Antibody Fv designs against a Xanthomonas MafI family immunity protein

The target is a MafI family immunity protein from Xanthomonas, possibly a single domain of it. Its binding site is mostly helical and mixes acidic, amide and hydrophobic side chains. Every structure and outcome described here is computed rather than measured.

Target: MSEVNKTFAKVIANFCNFLEFSDAKVVDQDAAVQMMEQLAFELQELPDIERVLLCSDLVSESLNYEGEVADFVKNLPSSLGLNE

Starting Fv: VH: QVQLVQSGAEVKKPGASVKVSCKASGYNFNILTISWVRQAPGQGIEWMGWISAHKGKTNYAQKVQGRVTMTTDRSTSTAYMDLRSLRSDDTAVYYCARNSNLPGGFSLGPTGLPVWGQGTTVTVSS VL: DVVMTQSPLSLPVTLGQPASISCRSSQSLVNSRGINLLNWFQQRPGQSPRRLIYKASNRASGVPDRFSGSGSGTDFTLKISRVEAEDVGFYYCMQNLQLPYTFGGGTKVEIK

Numbering is sequential along each chain. At the start, CDR-H3 lies against target E20, V33, M36, E37, F72 and S79. CDR-H1 and CDR-H2 cover target Q34, Q38, F41 and E45, while the light chain meets E20, Q29 and D30. Each mutant is built on the incumbent, the best design so far, and compared with it.

1. Under light-chain R33N, interaction with the target is predicted to be essentially unaffected. The CDR-L1 arginine forms a salt bridge with target E20, whereas the shorter, neutral asparagine makes no lasting contact. The bridge appears dispensable, perhaps because the heavy chain also holds E20. The starting design remains the incumbent.

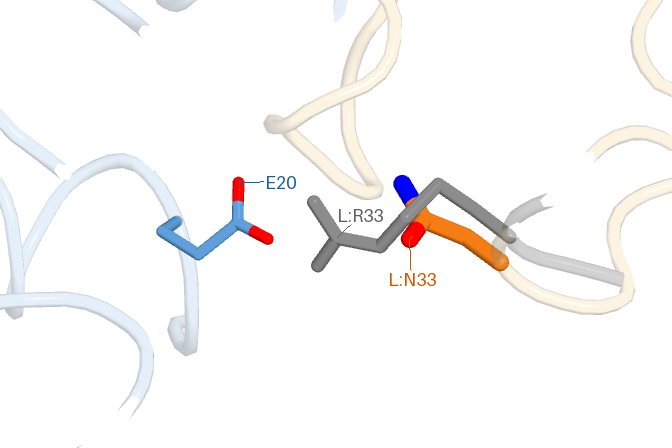
Light-chain R33N near target E20, with the old side chain in gray, the new one in orange and target residues in blue. The close-ups each come from a single predicted structure, whose polar contacts are dashed; some don't hold up in repeat predictions, and the text doesn't count them.

2. It would seem that heavy-chain G105E + light-chain Y54N leaves predicted affinity where it was. The CDR-H3 glutamate only grazes target E20 and S79. At the light-chain framework position, tyrosine packing on target Q29 dwindles to a glancing contact, while heavy-chain T111 gains packing on target V33. These effects may be small or may cancel, and neither substitution is kept.

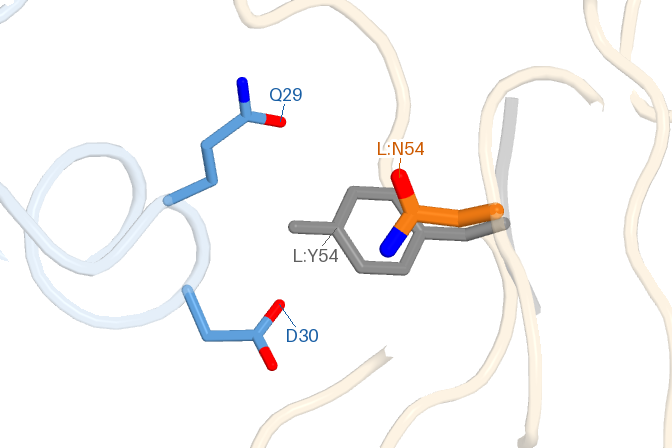
Light-chain Y54N with target Q29 and D30.

3. Modelled binding after heavy-chain G104V is on par with that of the incumbent. Like the glycine, the CDR-H3 valine merely brushes target S79, so its added bulk finds little to cover. Heavy-chain F106 loses target L76 and light-chain R33 loses its salt bridge, with no evident net cost. Glycine stays.

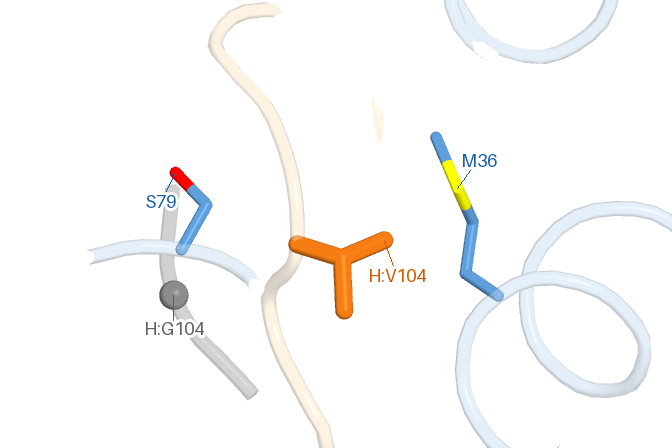
Heavy-chain G104V with target M36 and S79, the old binder laid onto the new pose.

4. With light-chain N58G, the predicted interaction is about the same. The CDR-L2 asparagine has only a marginal contact with target Q29, so glycine probably has little to lose. Heavy-chain Y27 also gives up its hydrogen bond to the target Q34 backbone, and heavy-chain F106 its contact with target L76. The incumbent stands.

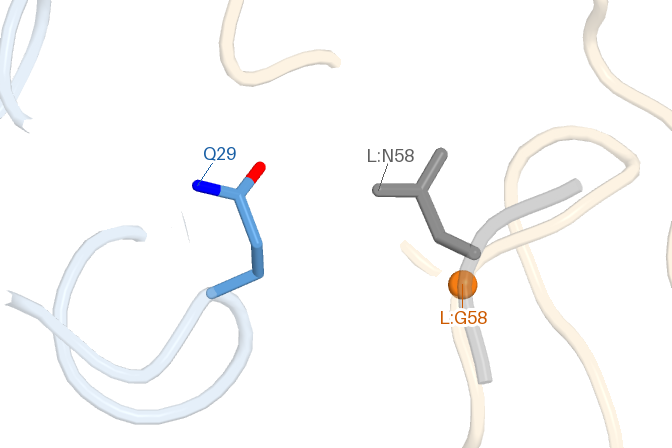
Light-chain N58G beside target Q29.

5. Heavy-chain L108P seems to leave computed affinity unchanged. This CDR-H3 leucine packs against target E20, A32 and V33 and hydrogen-bonds to E20 through its backbone. Proline, which has no backbone NH, keeps only the packing on E20 and A32, while heavy-chain H54 gains contact with target Q44. The tie suggests that leucine makes limited use of this spot, but it stays in place.

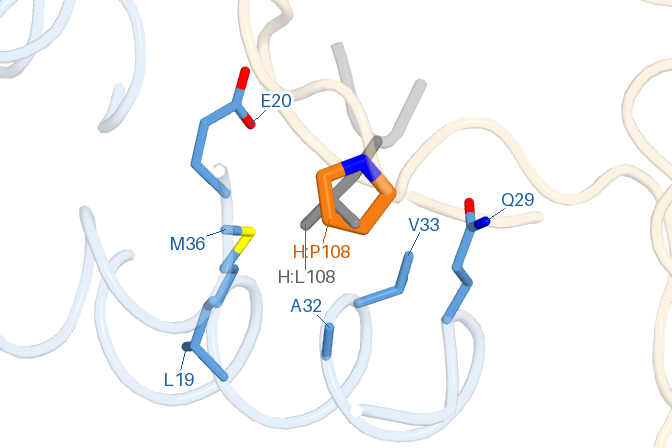
Heavy-chain L108P among target L19, E20, Q29, A32, V33 and M36.

6. Binding after heavy-chain G105K + P114G is predicted to be worse than the incumbent's. Lysine adds packing and a hydrogen bond at target S78, and position 114 loses only a faint contact with target D30. The contacts do not explain the decline. Replacing proline with glycine may loosen CDR-H3, but the substitutions are not tested apart, and both are dropped.

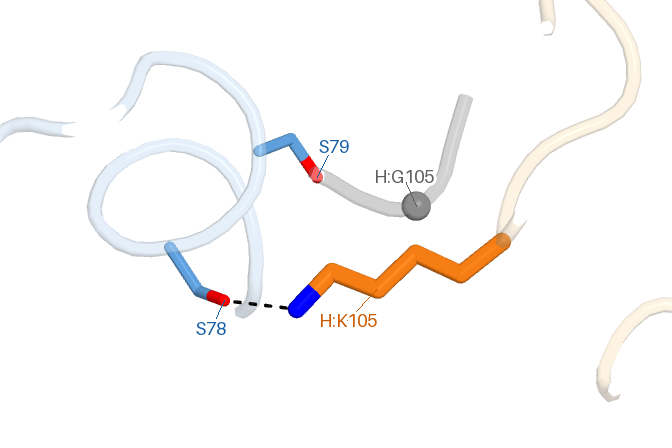
Heavy-chain G105K with target S78 and S79.

7. Under heavy-chain L108F, interaction with the target is predicted to be favoured. The ring keeps leucine's packing on target E20, A32 and V33 and extends it to L19, Q29 and M36. Fuller coverage of this largely nonpolar patch probably outweighs the loss of backbone hydrogen bonds from heavy-chain 108 to target E20 and from heavy-chain N101 to target E37. This mutant becomes the incumbent.

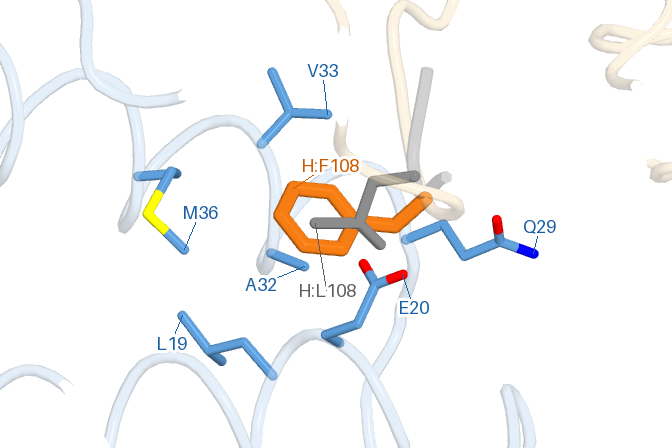
Heavy-chain L108F among target L19, E20, Q29, A32, V33 and M36.

8. It would seem that heavy-chain F106W leaves modelled affinity where it was. The CDR-H3 phenylalanine rests on target M36, F72, L76, S79 and L80. Tryptophan preserves all of this, reaches C16 and hydrogen-bonds to the S79 backbone. The pocket apparently accepts a larger aromatic without rewarding it, and phenylalanine is retained.

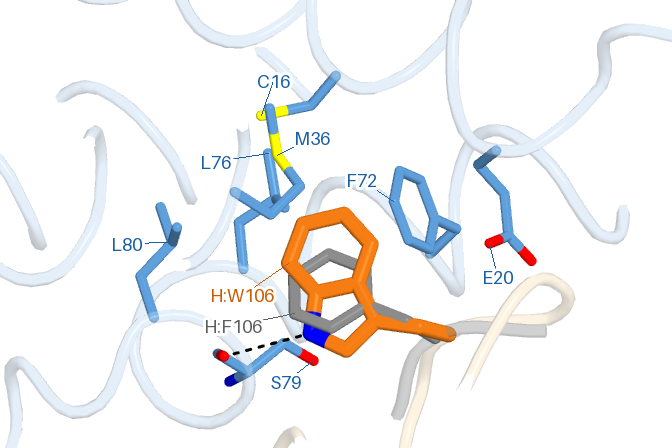
Heavy-chain F106W with target C16, M36, F72, L76, S79 and L80.

9. Computed binding after heavy-chain P103Q + T111S falls below that of the incumbent. Both positions lie in CDR-H3. Serine preserves threonine's hydrogen bond to target D30, but glutamine largely loses proline's packing on target S79. A new hydrogen bond from heavy-chain S100 to target E37 does not make up the difference. Losing proline's fit and rigidity is a plausible cause, though the pairing leaves this open. Neither substitution is kept.

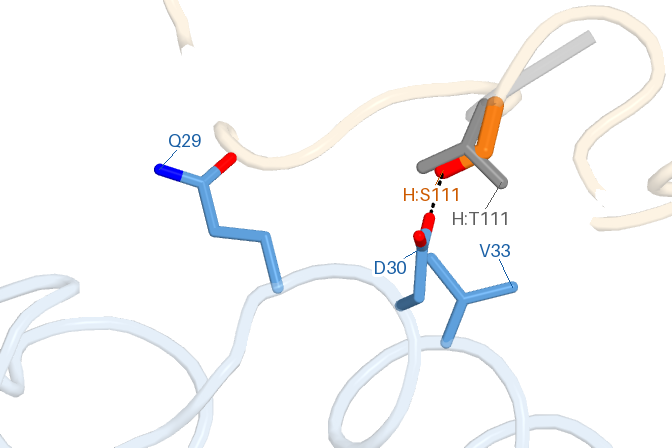
Heavy-chain T111S with target Q29, D30 and V33.

10. With light-chain K55T, the interaction is expected to be disfavoured. The long CDR-L2 lysine hydrogen-bonds to target Q29, which threonine seems too short to reach. Heavy-chain T111 also loses its bond to target D30, and heavy-chain F108 its contact with target L19, although heavy-chain S100 and N101 gain bonds to target E37. The lysine may help seat this edge of the interface, and it stays.

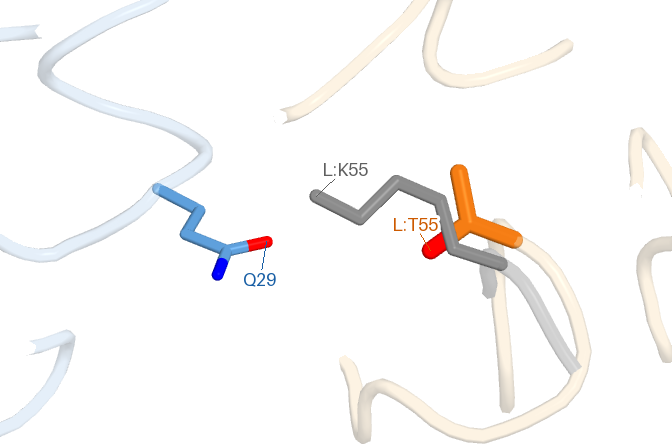
Light-chain K55T beside target Q29.

11. Heavy-chain L102Y appears to lower predicted affinity. The CDR-H3 leucine packs on target V33, M36 and E37, and tyrosine lets go of V33. Heavy-chain F108 also loses target A32 and V33, and heavy-chain S107 its bond to the target E20 backbone. The bulkier side chain probably shifts the loop away from the helix. The substitution is discarded.

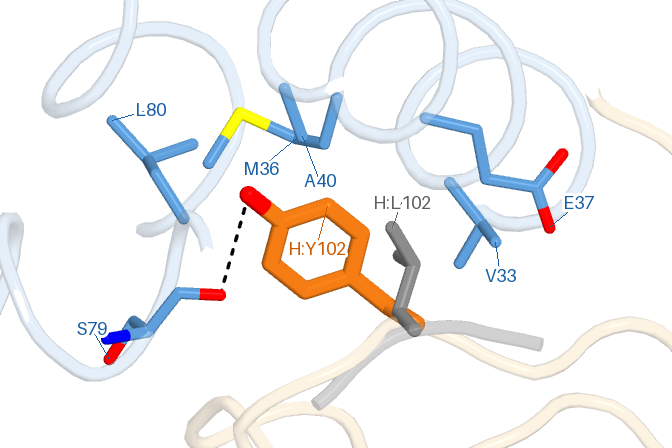
Heavy-chain L102Y with target V33, M36, E37, A40, S79 and L80.

12. Binding after heavy-chain F106L + F108P is predicted to be far worse than the incumbent's. Neither replacement keeps a stable target contact, and heavy-chain S107 between them loses backbone-mediated hydrogen bonds with target E20. Proline at 108 is tolerated in mutant 5, where F106 is present, so removing both rings together may be what unseats the loop. Both phenylalanines stay.

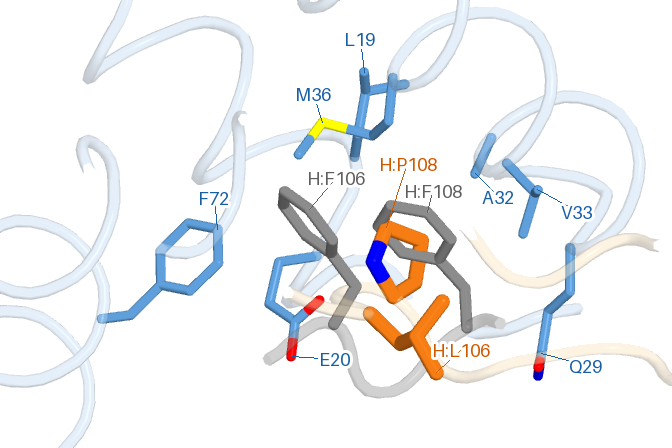
Heavy-chain F106L + F108P with target L19, E20, Q29, A32, V33, M36 and F72.

13. Under heavy-chain G109S, the modelled interaction is disfavoured. Glycine and serine both just skim target V33, so the contacts offer no explanation. CDR-H3 may need a backbone conformation here that glycine adopts more easily. The incumbent is unchanged.

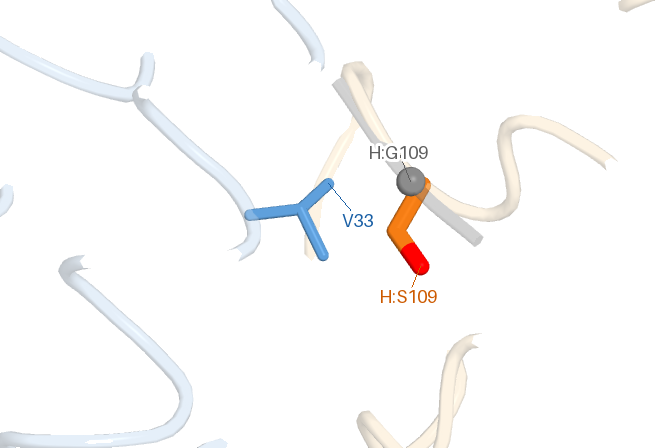
Heavy-chain G109S beside target V33.

14. It would seem that heavy-chain F108W leaves computed affinity lower. Tryptophan gains a hydrogen bond to target E20 and still packs on E20, V33 and M36, but loses L19, Q29 and A32. The indole is probably too large to settle where the phenyl ring does, so F108 is retained.

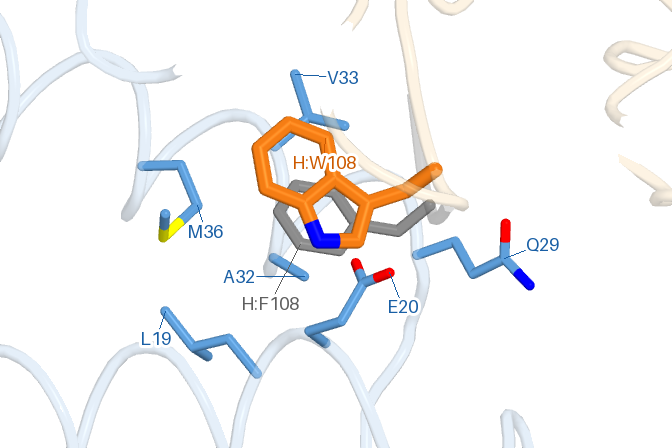
Heavy-chain F108W among target L19, E20, Q29, A32, V33 and M36.

15. Predicted binding after heavy-chain F106G is worse than that of the incumbent. Glycine gives up the packing on target M36, F72, L76, S79 and L80 and only grazes E20. Heavy-chain F108 picks up target F72 and S79 while losing L19 and Q29, as though sliding into the vacancy. One ring apparently cannot serve both patches, and the mutant is dropped.

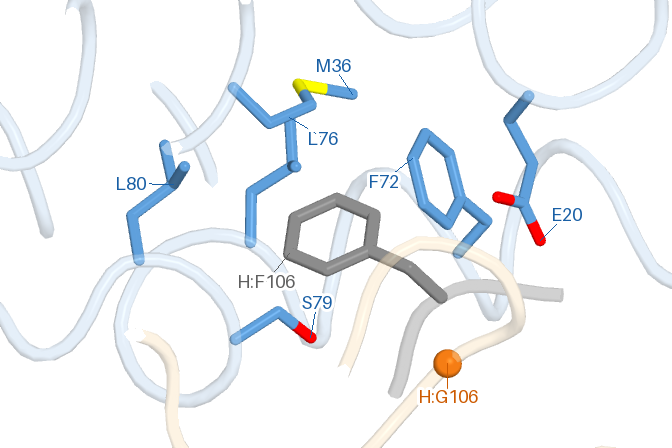
Heavy-chain F106G with target E20, M36, F72, L76, S79 and L80.

16. With heavy-chain Y27F + G105P, interaction with the target is predicted to be strongly favoured. In CDR-H1, phenylalanine still packs on target Q34 but lacks tyrosine's hydrogen bond to its backbone. P105 makes no lasting target contact, yet its neighbours change: heavy-chain G104 forms a backbone-to-backbone hydrogen bond with target S79, P103 packs on target G81, and F106 releases target L80. Proline may stiffen the loop in a useful shape, though neither substitution is tested alone. Both carry forward in the new incumbent.

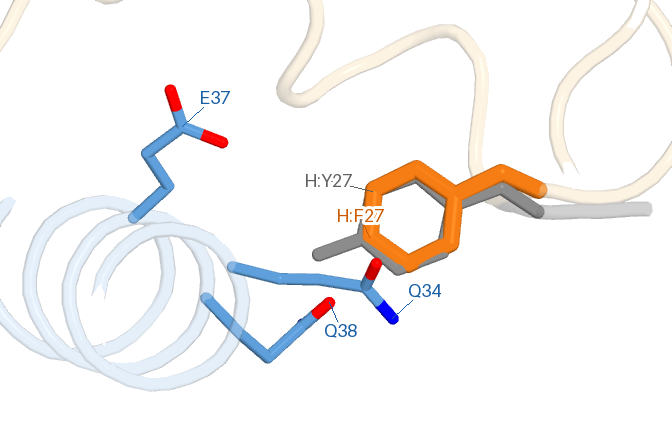
Heavy-chain Y27F with target Q34, E37 and Q38.

17. Heavy-chain F106N appears to leave modelled affinity far lower. The small, polar asparagine abandons target M36 and F72 and scarcely meets S79. Backbone hydrogen bonds from heavy-chain G104 to target S79 and from heavy-chain S107 to target E20 disappear, as does heavy-chain F27 packing on target Q34. The ring at 106 seems to support the surrounding interface, and it stays.

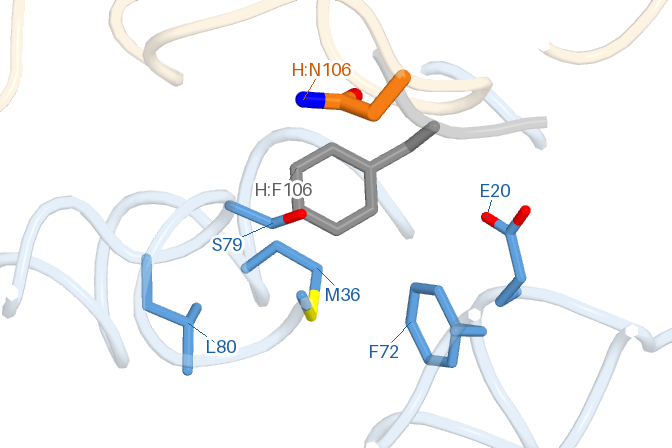
Heavy-chain F106N with target E20, M36, F72, S79 and L80.

18. Binding after heavy-chain P103Y is expected to be far worse than the incumbent's. Tyrosine keeps proline's packing on target L80 and G81 and adds a hydrogen bond to Q44, so the contacts do not account for the loss. Together with mutant 9, this suggests that proline matters for the shape of the loop. The substitution is not kept.

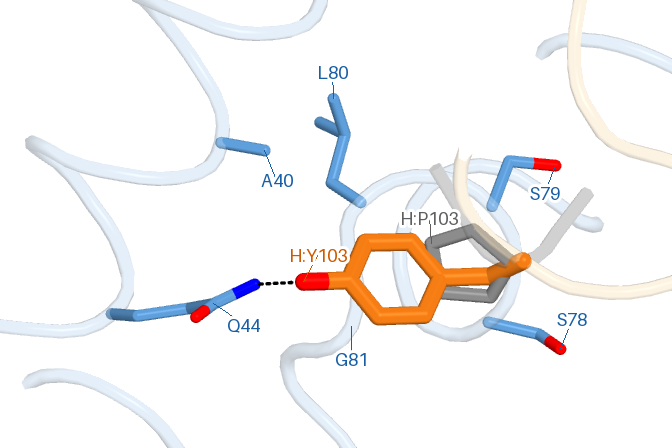
Heavy-chain P103Y with target A40, Q44, S78, S79, L80 and G81.

The best design overall is mutant 16, which carries heavy-chain Y27F + G105P + L108F. It is predicted to bind far better than the starting Fv, and its interface is modelled with confidence.

Final Fv: VH: QVQLVQSGAEVKKPGASVKVSCKASGFNFNILTISWVRQAPGQGIEWMGWISAHKGKTNYAQKVQGRVTMTTDRSTSTAYMDLRSLRSDDTAVYYCARNSNLPGPFSFGPTGLPVWGQGTTVTVSS VL: DVVMTQSPLSLPVTLGQPASISCRSSQSLVNSRGINLLNWFQQRPGQSPRRLIYKASNRASGVPDRFSGSGSGTDFTLKISRVEAEDVGFYYCMQNLQLPYTFGGGTKVEIK

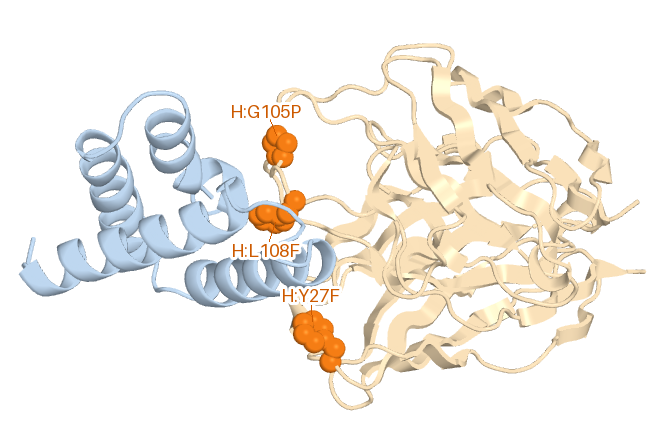
The final complex, with the target in pale blue, the binder in pale orange and side chains that differ from the start as orange spheres.

The predictions favour a CDR-H3 that presents aromatic rings on either side of heavy-chain S107, which hydrogen-bonds to target E20. Heavy-chain 106 needs phenylalanine or tryptophan against target M36, F72 and S79. Heavy-chain 108 does best with phenylalanine over target L19, A32, V33 and M36, and heavy-chain 102 prefers leucine to tyrosine. The favoured loop also keeps P103 and G109 and includes P105, whose predicted benefit is seen only together with heavy-chain F27.

Around this core, the models favour a long hydrogen-bond donor, lysine, at light-chain 55 facing target Q29. Salt bridges from heavy-chain R98 to target E37 and from light-chain R51 to target D30, along with heavy-chain I31 and H54 packing on target F41, persist but are untested. Light-chain 33 and 58 tolerate the changes tried. The predictions argue against small or polar residues at heavy-chain 106, larger rings at 102 or 108, and replacing P103. An added hydrogen bond is not in itself a sign of better predicted binding.